# A nanobody against a TlpA family protein

A tyrosine sits on a loop of the target, beside a patch of phenylalanines, leucines and isoleucines. Its ring offers a surface to lean on, and its backbone can form hydrogen bonds. The target is a TlpA disulfide reductase family protein from an unclassified Chryseobacterium, and the binder is a nanobody.

Target: MKLSEIIKKNKYTMLDFWASWCMPCRAEFPNQRKAYEQYHQKGFEIYAVSLDDTMKSWLKALEKENTPWYNLVDVKGMKGNSTNSYGVNSIPATFLITQNGTIIASGDELRGNGLRKILKNLFK

Starting nanobody: QVQLVESGGGLVQPRGSLRLSCAASGFSPHILGRSWYRQAPGKEREMVSTIFFLISITNYSDSVKGRFTISRDNAKNTVYLHMNSLKPEDTAVYYCNALELTGIPWGQGTQVTVSS

In silico complex, binder last:
Amino acid sequence: MKLSEIIKKNKYTMLDFWASWCMPCRAEFPNQRKAYEQYHQKGFEIYAVSLDDTMKSWLKALEKENTPWYNLVDVKGMKGNSTNSYGVNSIPATFLITQNGTIIASGDELRGNGLRKILKNLFK
Amino acid sequence: QVQLVESGGGLVQPRGSLRLSCAASGFSPHILGRSWYRQAPGKEREMVSTIFFLISITNYSDSVKGRFTISRDNAKNTVYLHMNSLKPEDTAVYYCNALELTGIPWGQGTQVTVSS
């Protein structure tokens, strides 16, 4: 399902670029799970796009992390992402997106307790 | 922080076409994407189109989908908004931004006016 379809189906969507080899990305998953558990039924979704080089690495990490949200891997970009300095140095990358496509938060403001703090204000 | 300059706005007839440009200059450690927004008089700024660079995902508002196309030229550090089938409702100041790791800088805007 395309990002645009997910954005329209939800009040707020977090686009999350990650990879199995990105430890800081995976370290945020507990915070993302808490936010998802609390707000998903109220209209919050996570759209996680992996930069993994292989389907195997991606699926193995998903099984280990047991992430309940929407997960996708970029088939055309699967080779070279783990060795590409742009990809390696650009993640974690997160964007909080409204139903009309407006980006209202990104990056560090979504890490740690930041995501839940923002969602608490948005769903008051 | 990157500096952004929009250009290509102007007066155009309905059903006409226009190409907006957003050139980036200055220090730019990691740009993850670029967006176009617009603001009509008395209205809030709204998203028009976004392109994410990590995997080349694009997103469009419903009001412009099928009529507008976002594209990039990496050699010129420039993104474009190709606007076709323009309507009076598209009249607005158009702003671009850049999605950096550390923030979201904005340009100054370019006026697009579609005659009614």
């Amino acid at each position: 399902m395309k990002l645009s379809e997910i954005i329209k189906k939800n009040k707020y969507t977090m686009l999350d670029f990650w990879a199995s080899w990105c430890m800081p990305c995976r370290a945020e998953f507990p915070n993302q799970r808490k936010a998802y558990e609390q707000y998903h039924q109220k209209g919050f979704e996570i759209y996680a796009v992996s930069l993994d080089d292989t389907m195997k690495s991606w699926l193995k990490a998903l099984e280990k992390e047991n992430t309940p949200w929407y997960n996708l891997v970029d088939v055309k970009g699967m080779k070279g992402n783990s060795t590409n300095s742009y990809g390696v140095n650009s993640i974690p990358a997160t964007f909080l997106i409204t139903q009309n496509g407006t980006i209202i938060a990104s990056g560090d403001e979504l890490r740690g307790n930041g995501l839940r703090k923002i969602l608490k204000n948005l769903f008051k | 922080q990157v500096q952004l300059v929009e250009s290509g706005g102007g007066l155009v007839q309905p059903r006409g076409s226009l190409r907006l440009s957003c050139a980036a200059s200055g220090f730019s450690p990691h740009i993850l994407g670029r967006s176009w927004y617009r603001q009509a008089p008395g209205k809030e700024r709204e998203m028009v189109s976004t392109i994410f660079f990590l995997i080349s995902i694009t997103n469009y508002s419903d009001s412009v989908k099928g009529r507008f196309t976002i594209s990039r030229d990496n050699a010129k550090n420039t993104v474009y908004l190709h606007m076709n089938s323009l309507k009076p409702e598209d009249t607005a100041v158009y702003y671009c931004n850049a999605l950096e790791l550390t923030g979201i800088p904005w340009g100054q805007g370019t006026q697009v006016t579609v005659s009614s």

Numbering runs sequentially along each chain, without an antibody scheme. Every structure and outcome here comes from computer prediction, not from measurement. Each candidate makes one or more swaps in the current lead, initially the starting nanobody, and is compared with it.

## CDR1 and CDR2 at the hydrophobic patch

The first candidate is Ser28→Ile/Leu32→Phe/Ile57→Phe. Ser28 has no lasting target contact, Leu32 rests on the target's Ser90 and Phe95, and Ile57 meets its Leu3. Predicted affinity falls. Both new rings reach further, Phe32 to target residues including Phe17 and Ala93, and Phe57 to Ser4 and Ile7. But the pose shifts, and the binder's Ile31 loses its backbone hydrogen bond to target Tyr86, which may help offset those gains.

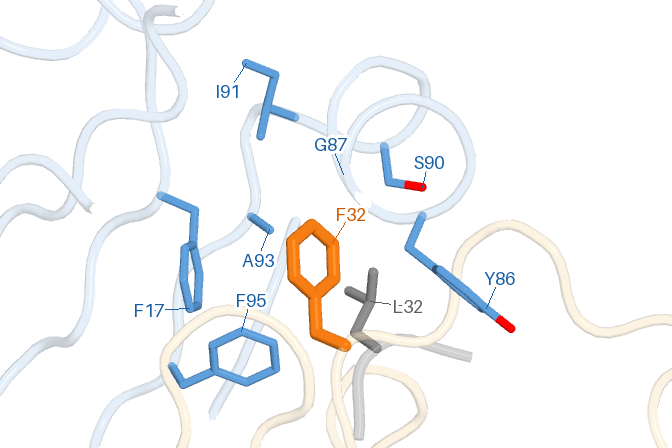
Leu32→Phe near Phe17, Ser90 and Phe95, with the old side chain gray, the new one orange and target residues blue. Throughout, dashed lines are the polar contacts of just the one model drawn; the discussion ignores those that don't recur across predictions.

Phe53→Pro replaces a CDR2 ring that only grazes the target's Tyr86. Predicted affinity falls sharply, and the model cannot place the binder reliably. So slight a contact hardly explains this; the residue may instead support the loop's shape.

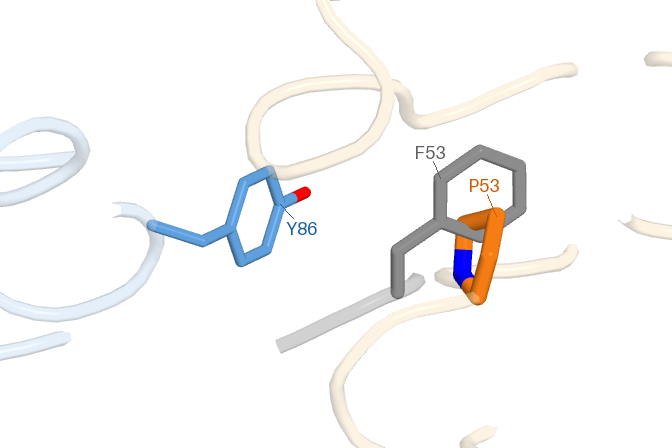
Phe53→Pro beside target Tyr86.

His30→Phe/Leu54→Tyr/Ile104→Phe introduces aromatic rings in all three loops. His30 touches the target's Asn89, Leu54 sits against its Phe17, Tyr86 and Ser90, and Ile104 skims its Ile103 and Ser106. The result is a large fall in predicted affinity, with no dependable pose. Crowding is plausible, but no single swap can be blamed.

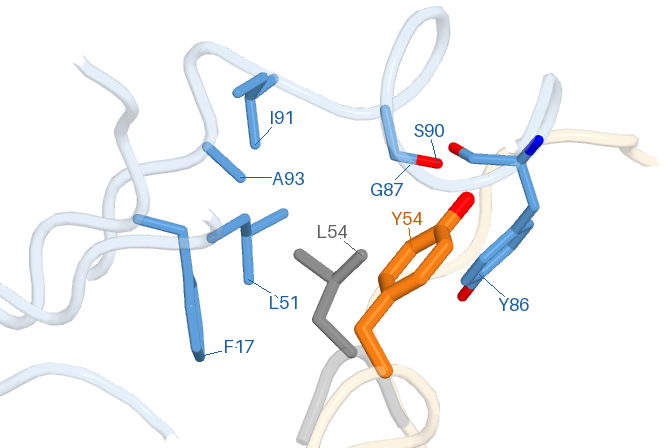
Leu54→Tyr among target Phe17, Leu51 and Tyr86.

Next, Leu32→Phe comes alone, enlarging the side chain that rests on target Ser90 and Phe95. Predicted affinity falls steeply and the pose becomes uncertain. In the starting background, the ring alone is apparently not accommodated.

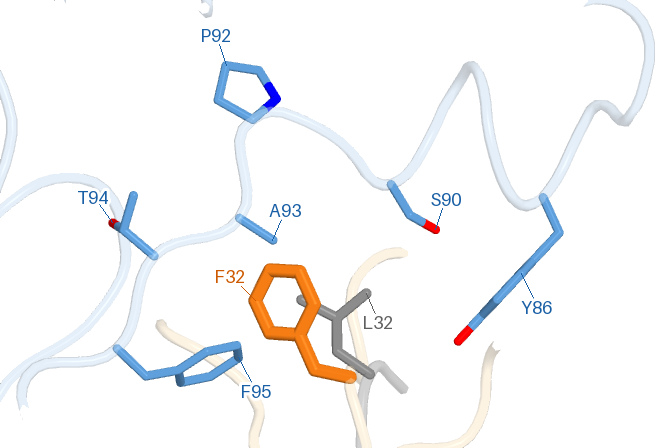
Leu32→Phe near target Ser90, Ala93 and Phe95.

## Along the two loops

Pro29→Ser alters a CDR1 residue with no regular target partner. Predicted affinity falls a long way, leaving no trustworthy placement. Contacts don't explain it, though proline's rigidity might matter in this particular design.

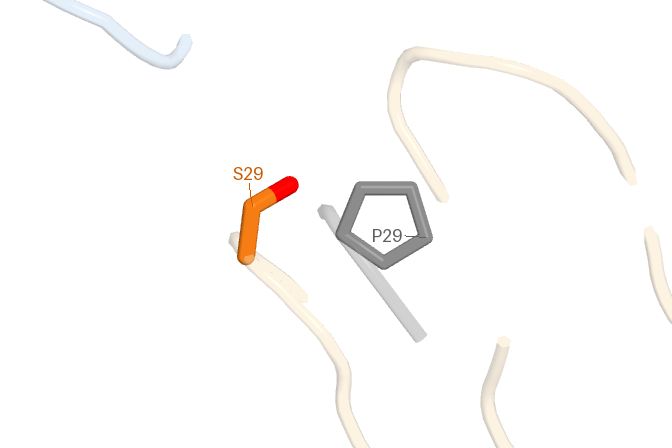
Pro29→Ser, with no target residue close enough to draw.

Phe53→Ser puts a small polar residue in place of the ring that brushes target Tyr86. Again predicted affinity falls heavily, without a settled pose. Since serine fares like proline, the likelier problem is losing the ring, rather than proline's backbone restraint.

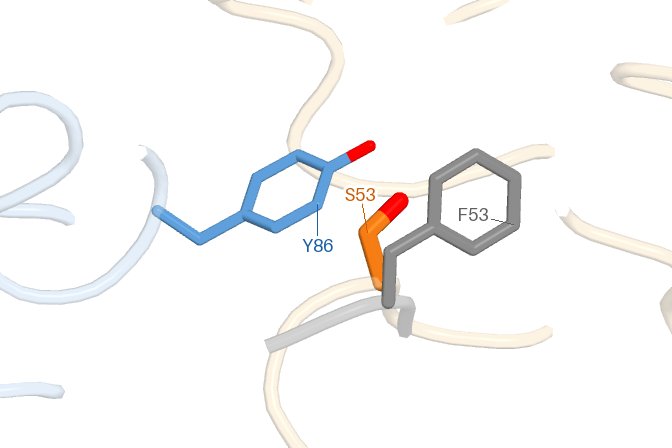
Phe53→Ser beside target Tyr86.

Ile57→Phe, now by itself, changes the residue touching Leu3 in the target's N-terminal helix. A steep fall in predicted affinity follows, and the docking is unreliable. The starting contacts offer no clear reason.

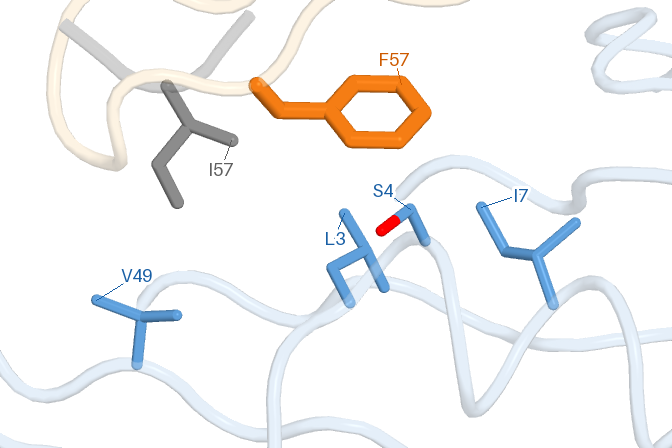
Ile57→Phe near target Leu3, Ser4 and Ile7.

Phe52→Gly removes a side chain nestled among the target's Leu15, Phe17, Phe95 and Ile103. Predicted affinity falls drastically, and no convincing complex emerges. Glycine probably leaves this greasy surface uncovered while also loosening the loop.

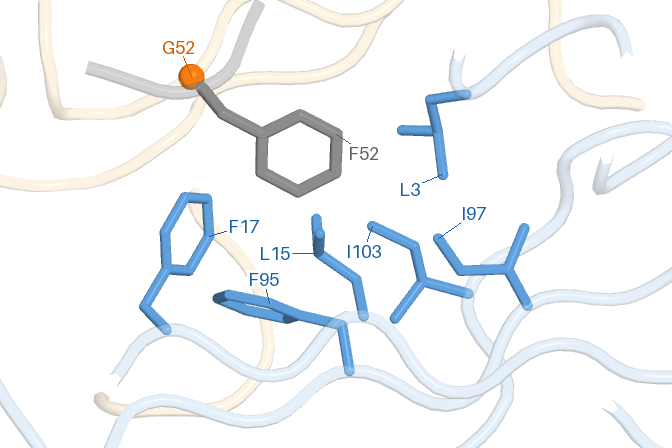
Phe52→Gly among target Leu15, Phe17, Phe95 and Ile103.

## Around the target's Tyr86

Leu32→Phe/Ser56→Asp/Leu101→Ser spans all three loops. Leu32 lies on target Ser90 and Phe95, Ser56 has no steady partner, and Leu101 only skirts target Asn89, Ser90 and Pro92. Predicted affinity rises sharply, and this becomes the current lead.

Phe32 now spreads across the target's Phe17, Tyr86, Ser90, Ile91, Ala93 and Phe95. Asp56 forms a salt bridge with target Lys76, while Ser101 touches target Ala93 and hydrogen-bonds to the backbone of Ser90. The binder's Phe52 trades target Phe17, Phe95 and Ile103 for Ile97. Because Phe32 alone lowered predicted affinity, the gain belongs to the combination. Perhaps the smaller Ser101 leaves room for the ring while Asp56 steadies CDR2.

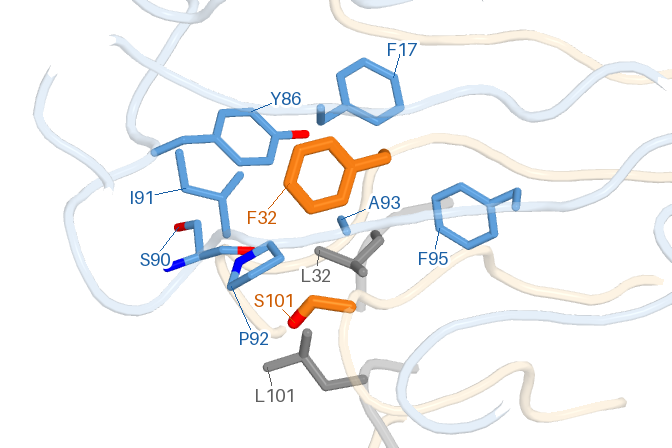
Leu32→Phe and Leu101→Ser near target Phe17, Ser90, Ala93 and Phe95.

Pro29→Ser returns in this new background, where the proline lightly brushes target Ser85, Tyr86 and Ser90. Predicted affinity holds steady, and the swap is not kept. Ser29 has no lasting contact. The contrast with its earlier showing suggests that this lead depends less on the proline.

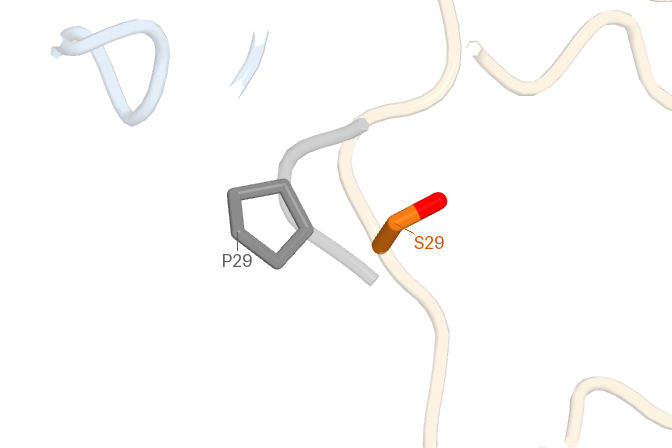
Pro29→Ser, with no target residue in drawing range.

Leu54→Ile reshapes a side chain lying against the target's Phe17, Leu51 and Tyr86. Predicted affinity rises, making this the current lead. Ile54 keeps those neighbors and adds target Asp74. The two residues are equal in size, so moving the branch closer to the backbone probably improves the fit.

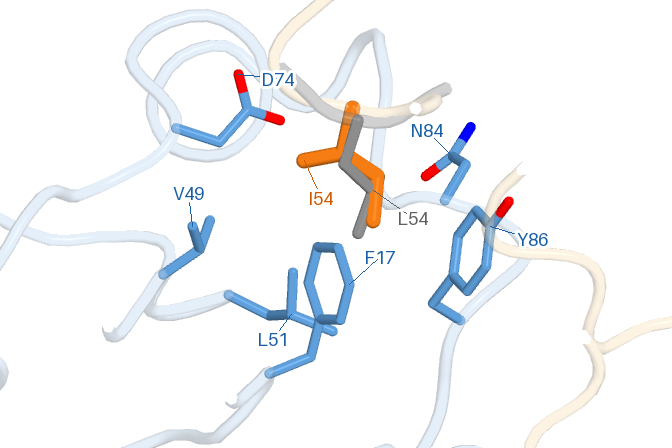
Leu54→Ile among target Phe17, Leu51, Asp74 and Tyr86.

In Ile55→Val/Leu99→Glu/Gly103→Ile, the outgoing Ile55 touches target Leu3 and Val49, Leu99 covers target Phe95 and Ile103, and Gly103 just reaches target Ser106. Predicted affinity falls far, and the binder finds no reliable position. A charge against the hydrophobic patch is a natural suspect, although the other swaps may contribute.

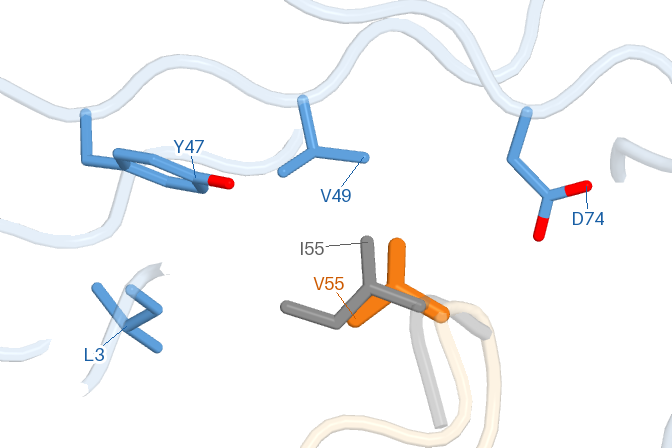
Ile55→Val near target Leu3, Tyr47 and Val49.

Phe32→Ser/Ile54→Met/Leu99→Phe changes three hydrophobic contacts. Phe32 and Ile54 share the target's Phe17 and Tyr86, while Leu99 meets its Phe95 and Ile103. There is a large fall in predicted affinity, and the pose is unresolved. Serine cannot cover what the ring did, but its share of the loss is unknown.

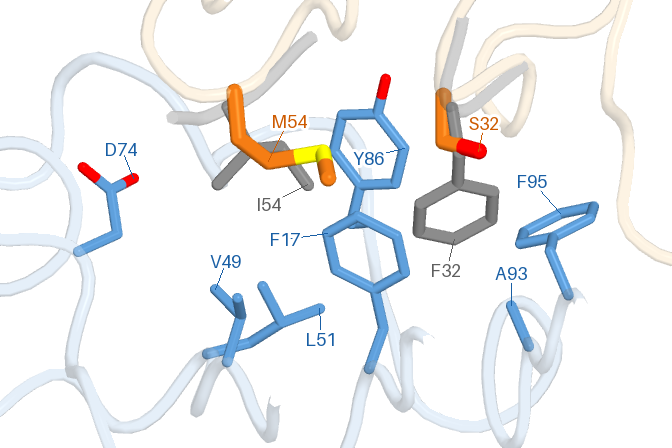
Ile54→Met and Phe32→Ser near target Phe17, Tyr86 and Phe95.

## The N-terminal helix and the strands

Ile57→Trp enlarges a residue that now touches the target's Lys2. Predicted affinity is essentially unchanged, so the current lead stays. Trp57 lies against target Leu3 and Ile7 and hydrogen-bonds to Ser4. Meanwhile the binder's Phe52 returns to target Phe17, Phe95 and Ile103, giving up Leu3 and Ile97, and its Ile55 also loses Leu3. Gains and losses seem to cancel.

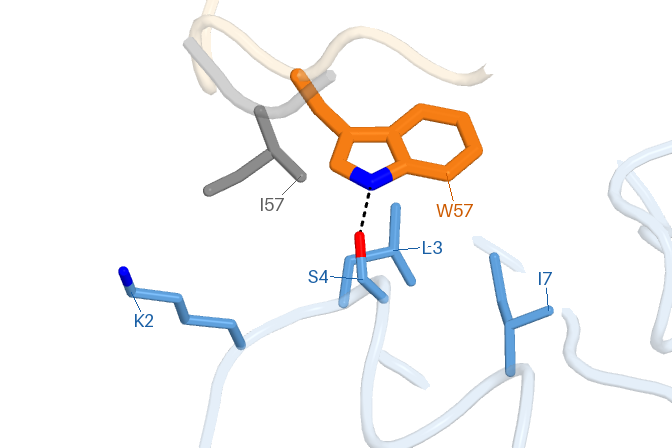
Ile57→Trp beside target Lys2, Leu3, Ser4 and Ile7.

Asp56→Gln/Thr58→Asp/Leu99→Ser alters the salt bridge to target Lys76, a faint contact with target Ser4, and the cover over target Phe95 and Ile103, respectively. Predicted affinity falls steeply, with no credible pose. Losing both a charge pair and a hydrophobic contact could account for it.

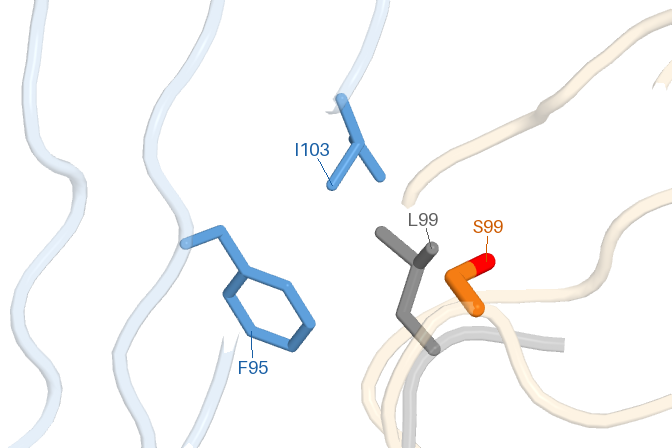
Leu99→Ser beside target Phe95 and Ile103.

## CDR1 and its neighbors

His30→Gln/Phe32→Leu/Ser101→His replaces a histidine on target Ser90, the ring stretching from target Phe17 to Phe95, and a serine on target Ala93. Predicted affinity falls sharply. In a shifted pose, Gln30 scarcely reaches target Tyr86, Leu32 retains only Tyr86 and Phe95, and His101 meets target Glu109. The binder's Tyr37 also loses its hydrogen bond to the backbone of target Ile103. Thinner contact around CDR1 may let the whole nanobody slip.

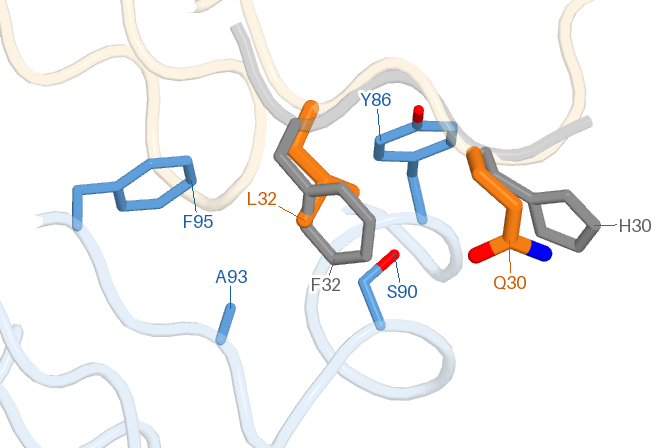
Phe32→Leu and His30→Gln near target Tyr86, Ser90 and Phe95.

Ser28→Thr/His30→Gly/Phe32→Leu stays within CDR1. Ser28 has no steady contact, while His30 and Phe32 both meet target Ser90, the ring also covering the adjacent patch. Once more predicted affinity falls heavily. Thr28 and Gly30 hold no lasting contacts, Leu32 makes the same reduced set, and the pose shifts, again costing the Tyr37 hydrogen bond. Both candidates replace His30 and Phe32 together, so those effects cannot be separated.

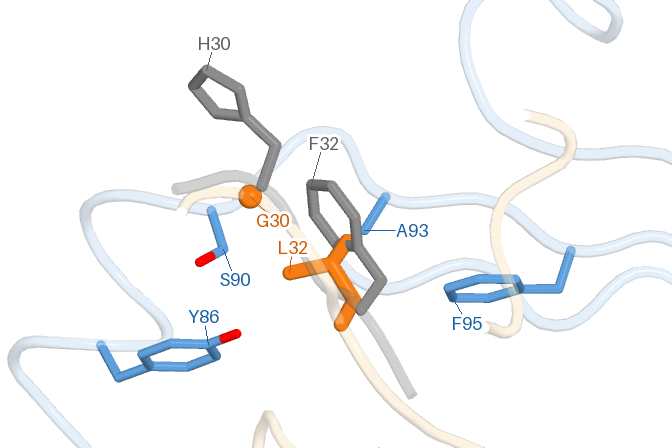
Phe32→Leu and His30→Gly near target Tyr86, Ser90 and Phe95.

Pro29→Thr changes a residue with no regular contact in the current lead. Predicted affinity stays level, and the swap is set aside. Thr29 finds no partner either, consistent with a position that has become tolerant.

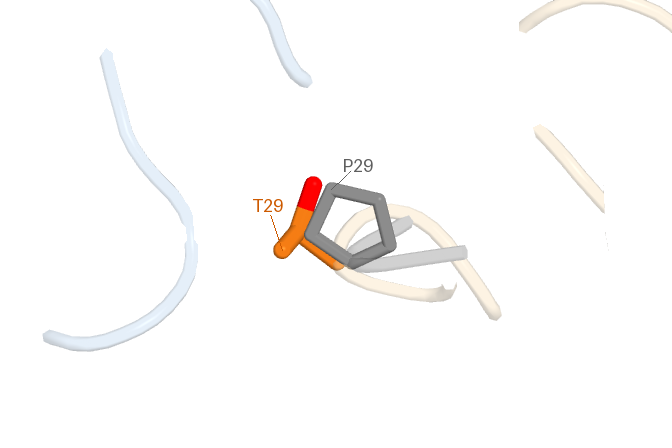
Pro29→Thr, with no target residue near enough to show.

His30→Ser/Phe52→Ile/Leu99→Gly shrinks three side chains. His30 touches target Ser90, Phe52 sits among target Leu3, Ile7, Leu15 and Ile97, and Leu99 covers target Phe95 and Ile103. Predicted affinity falls drastically, and the model settles on no clear arrangement. Together the swaps probably remove too much contact surface.

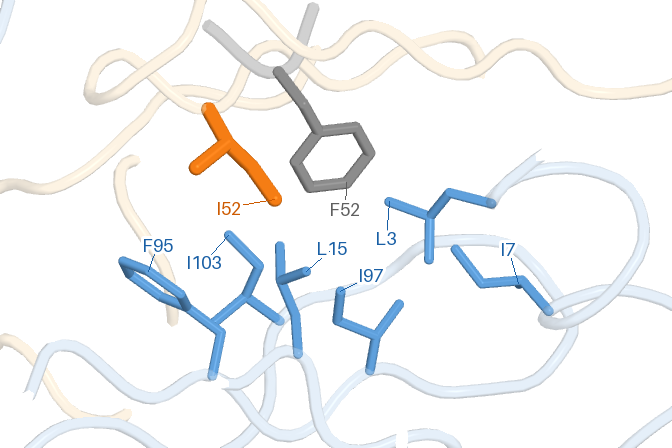
Phe52→Ile near target Leu3, Ile7, Leu15 and Ile97.

## What the site wants

The best design carries Leu32→Phe/Leu54→Ile/Ser56→Asp/Leu101→Ser. Its interface is confidently modelled, and its predicted affinity is far above that of the start.

Final nanobody: QVQLVESGGGLVQPRGSLRLSCAASGFSPHIFGRSWYRQAPGKEREMVSTIFFIIDITNYSDSVKGRFTISRDNAKNTVYLHMNSLKPEDTAVYYCNALESTGIPWGQGTQVTVSS

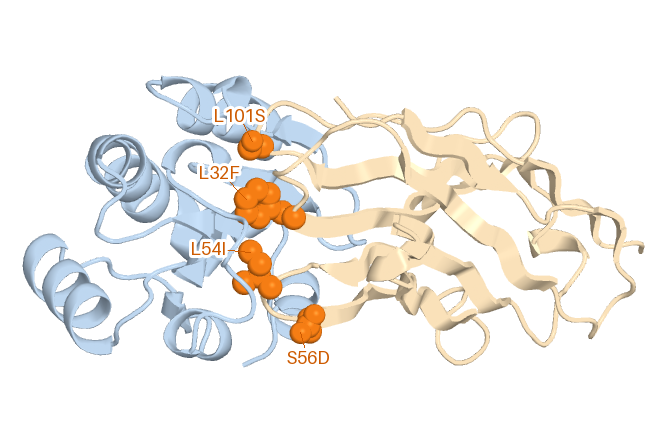
The final complex, with the target pale blue, the binder pale orange and the changed side chains as orange spheres.

The predictions favor well-fitted hydrophobic side chains over the target's strands. On the binder, that means an aromatic ring at 52 by target Leu15 and Ile97, and isoleucine at 54 between target Phe17, Leu51 and Tyr86. Phenylalanine at 32 bridges target Phe17, Tyr86 and Phe95, but is favored only in the company of Asp56 and Ser101. Leu99 also seems worth keeping against target Phe95 and Ile103: every candidate replacing it fares much worse, though always with other swaps.

Around that core, the modelled interface pairs binder Asp56 and Asp62 with target Lys76 and Lys8. Binder Ile31 and Tyr37 add hydrogen bonds to target Tyr86 and Ile103.

The predictions argue against stripping the rings from 52 or 53, or replacing His30 and Phe32 together. They also give no reward for extra bulk at 57, where new contacts with the helix bring no net gain.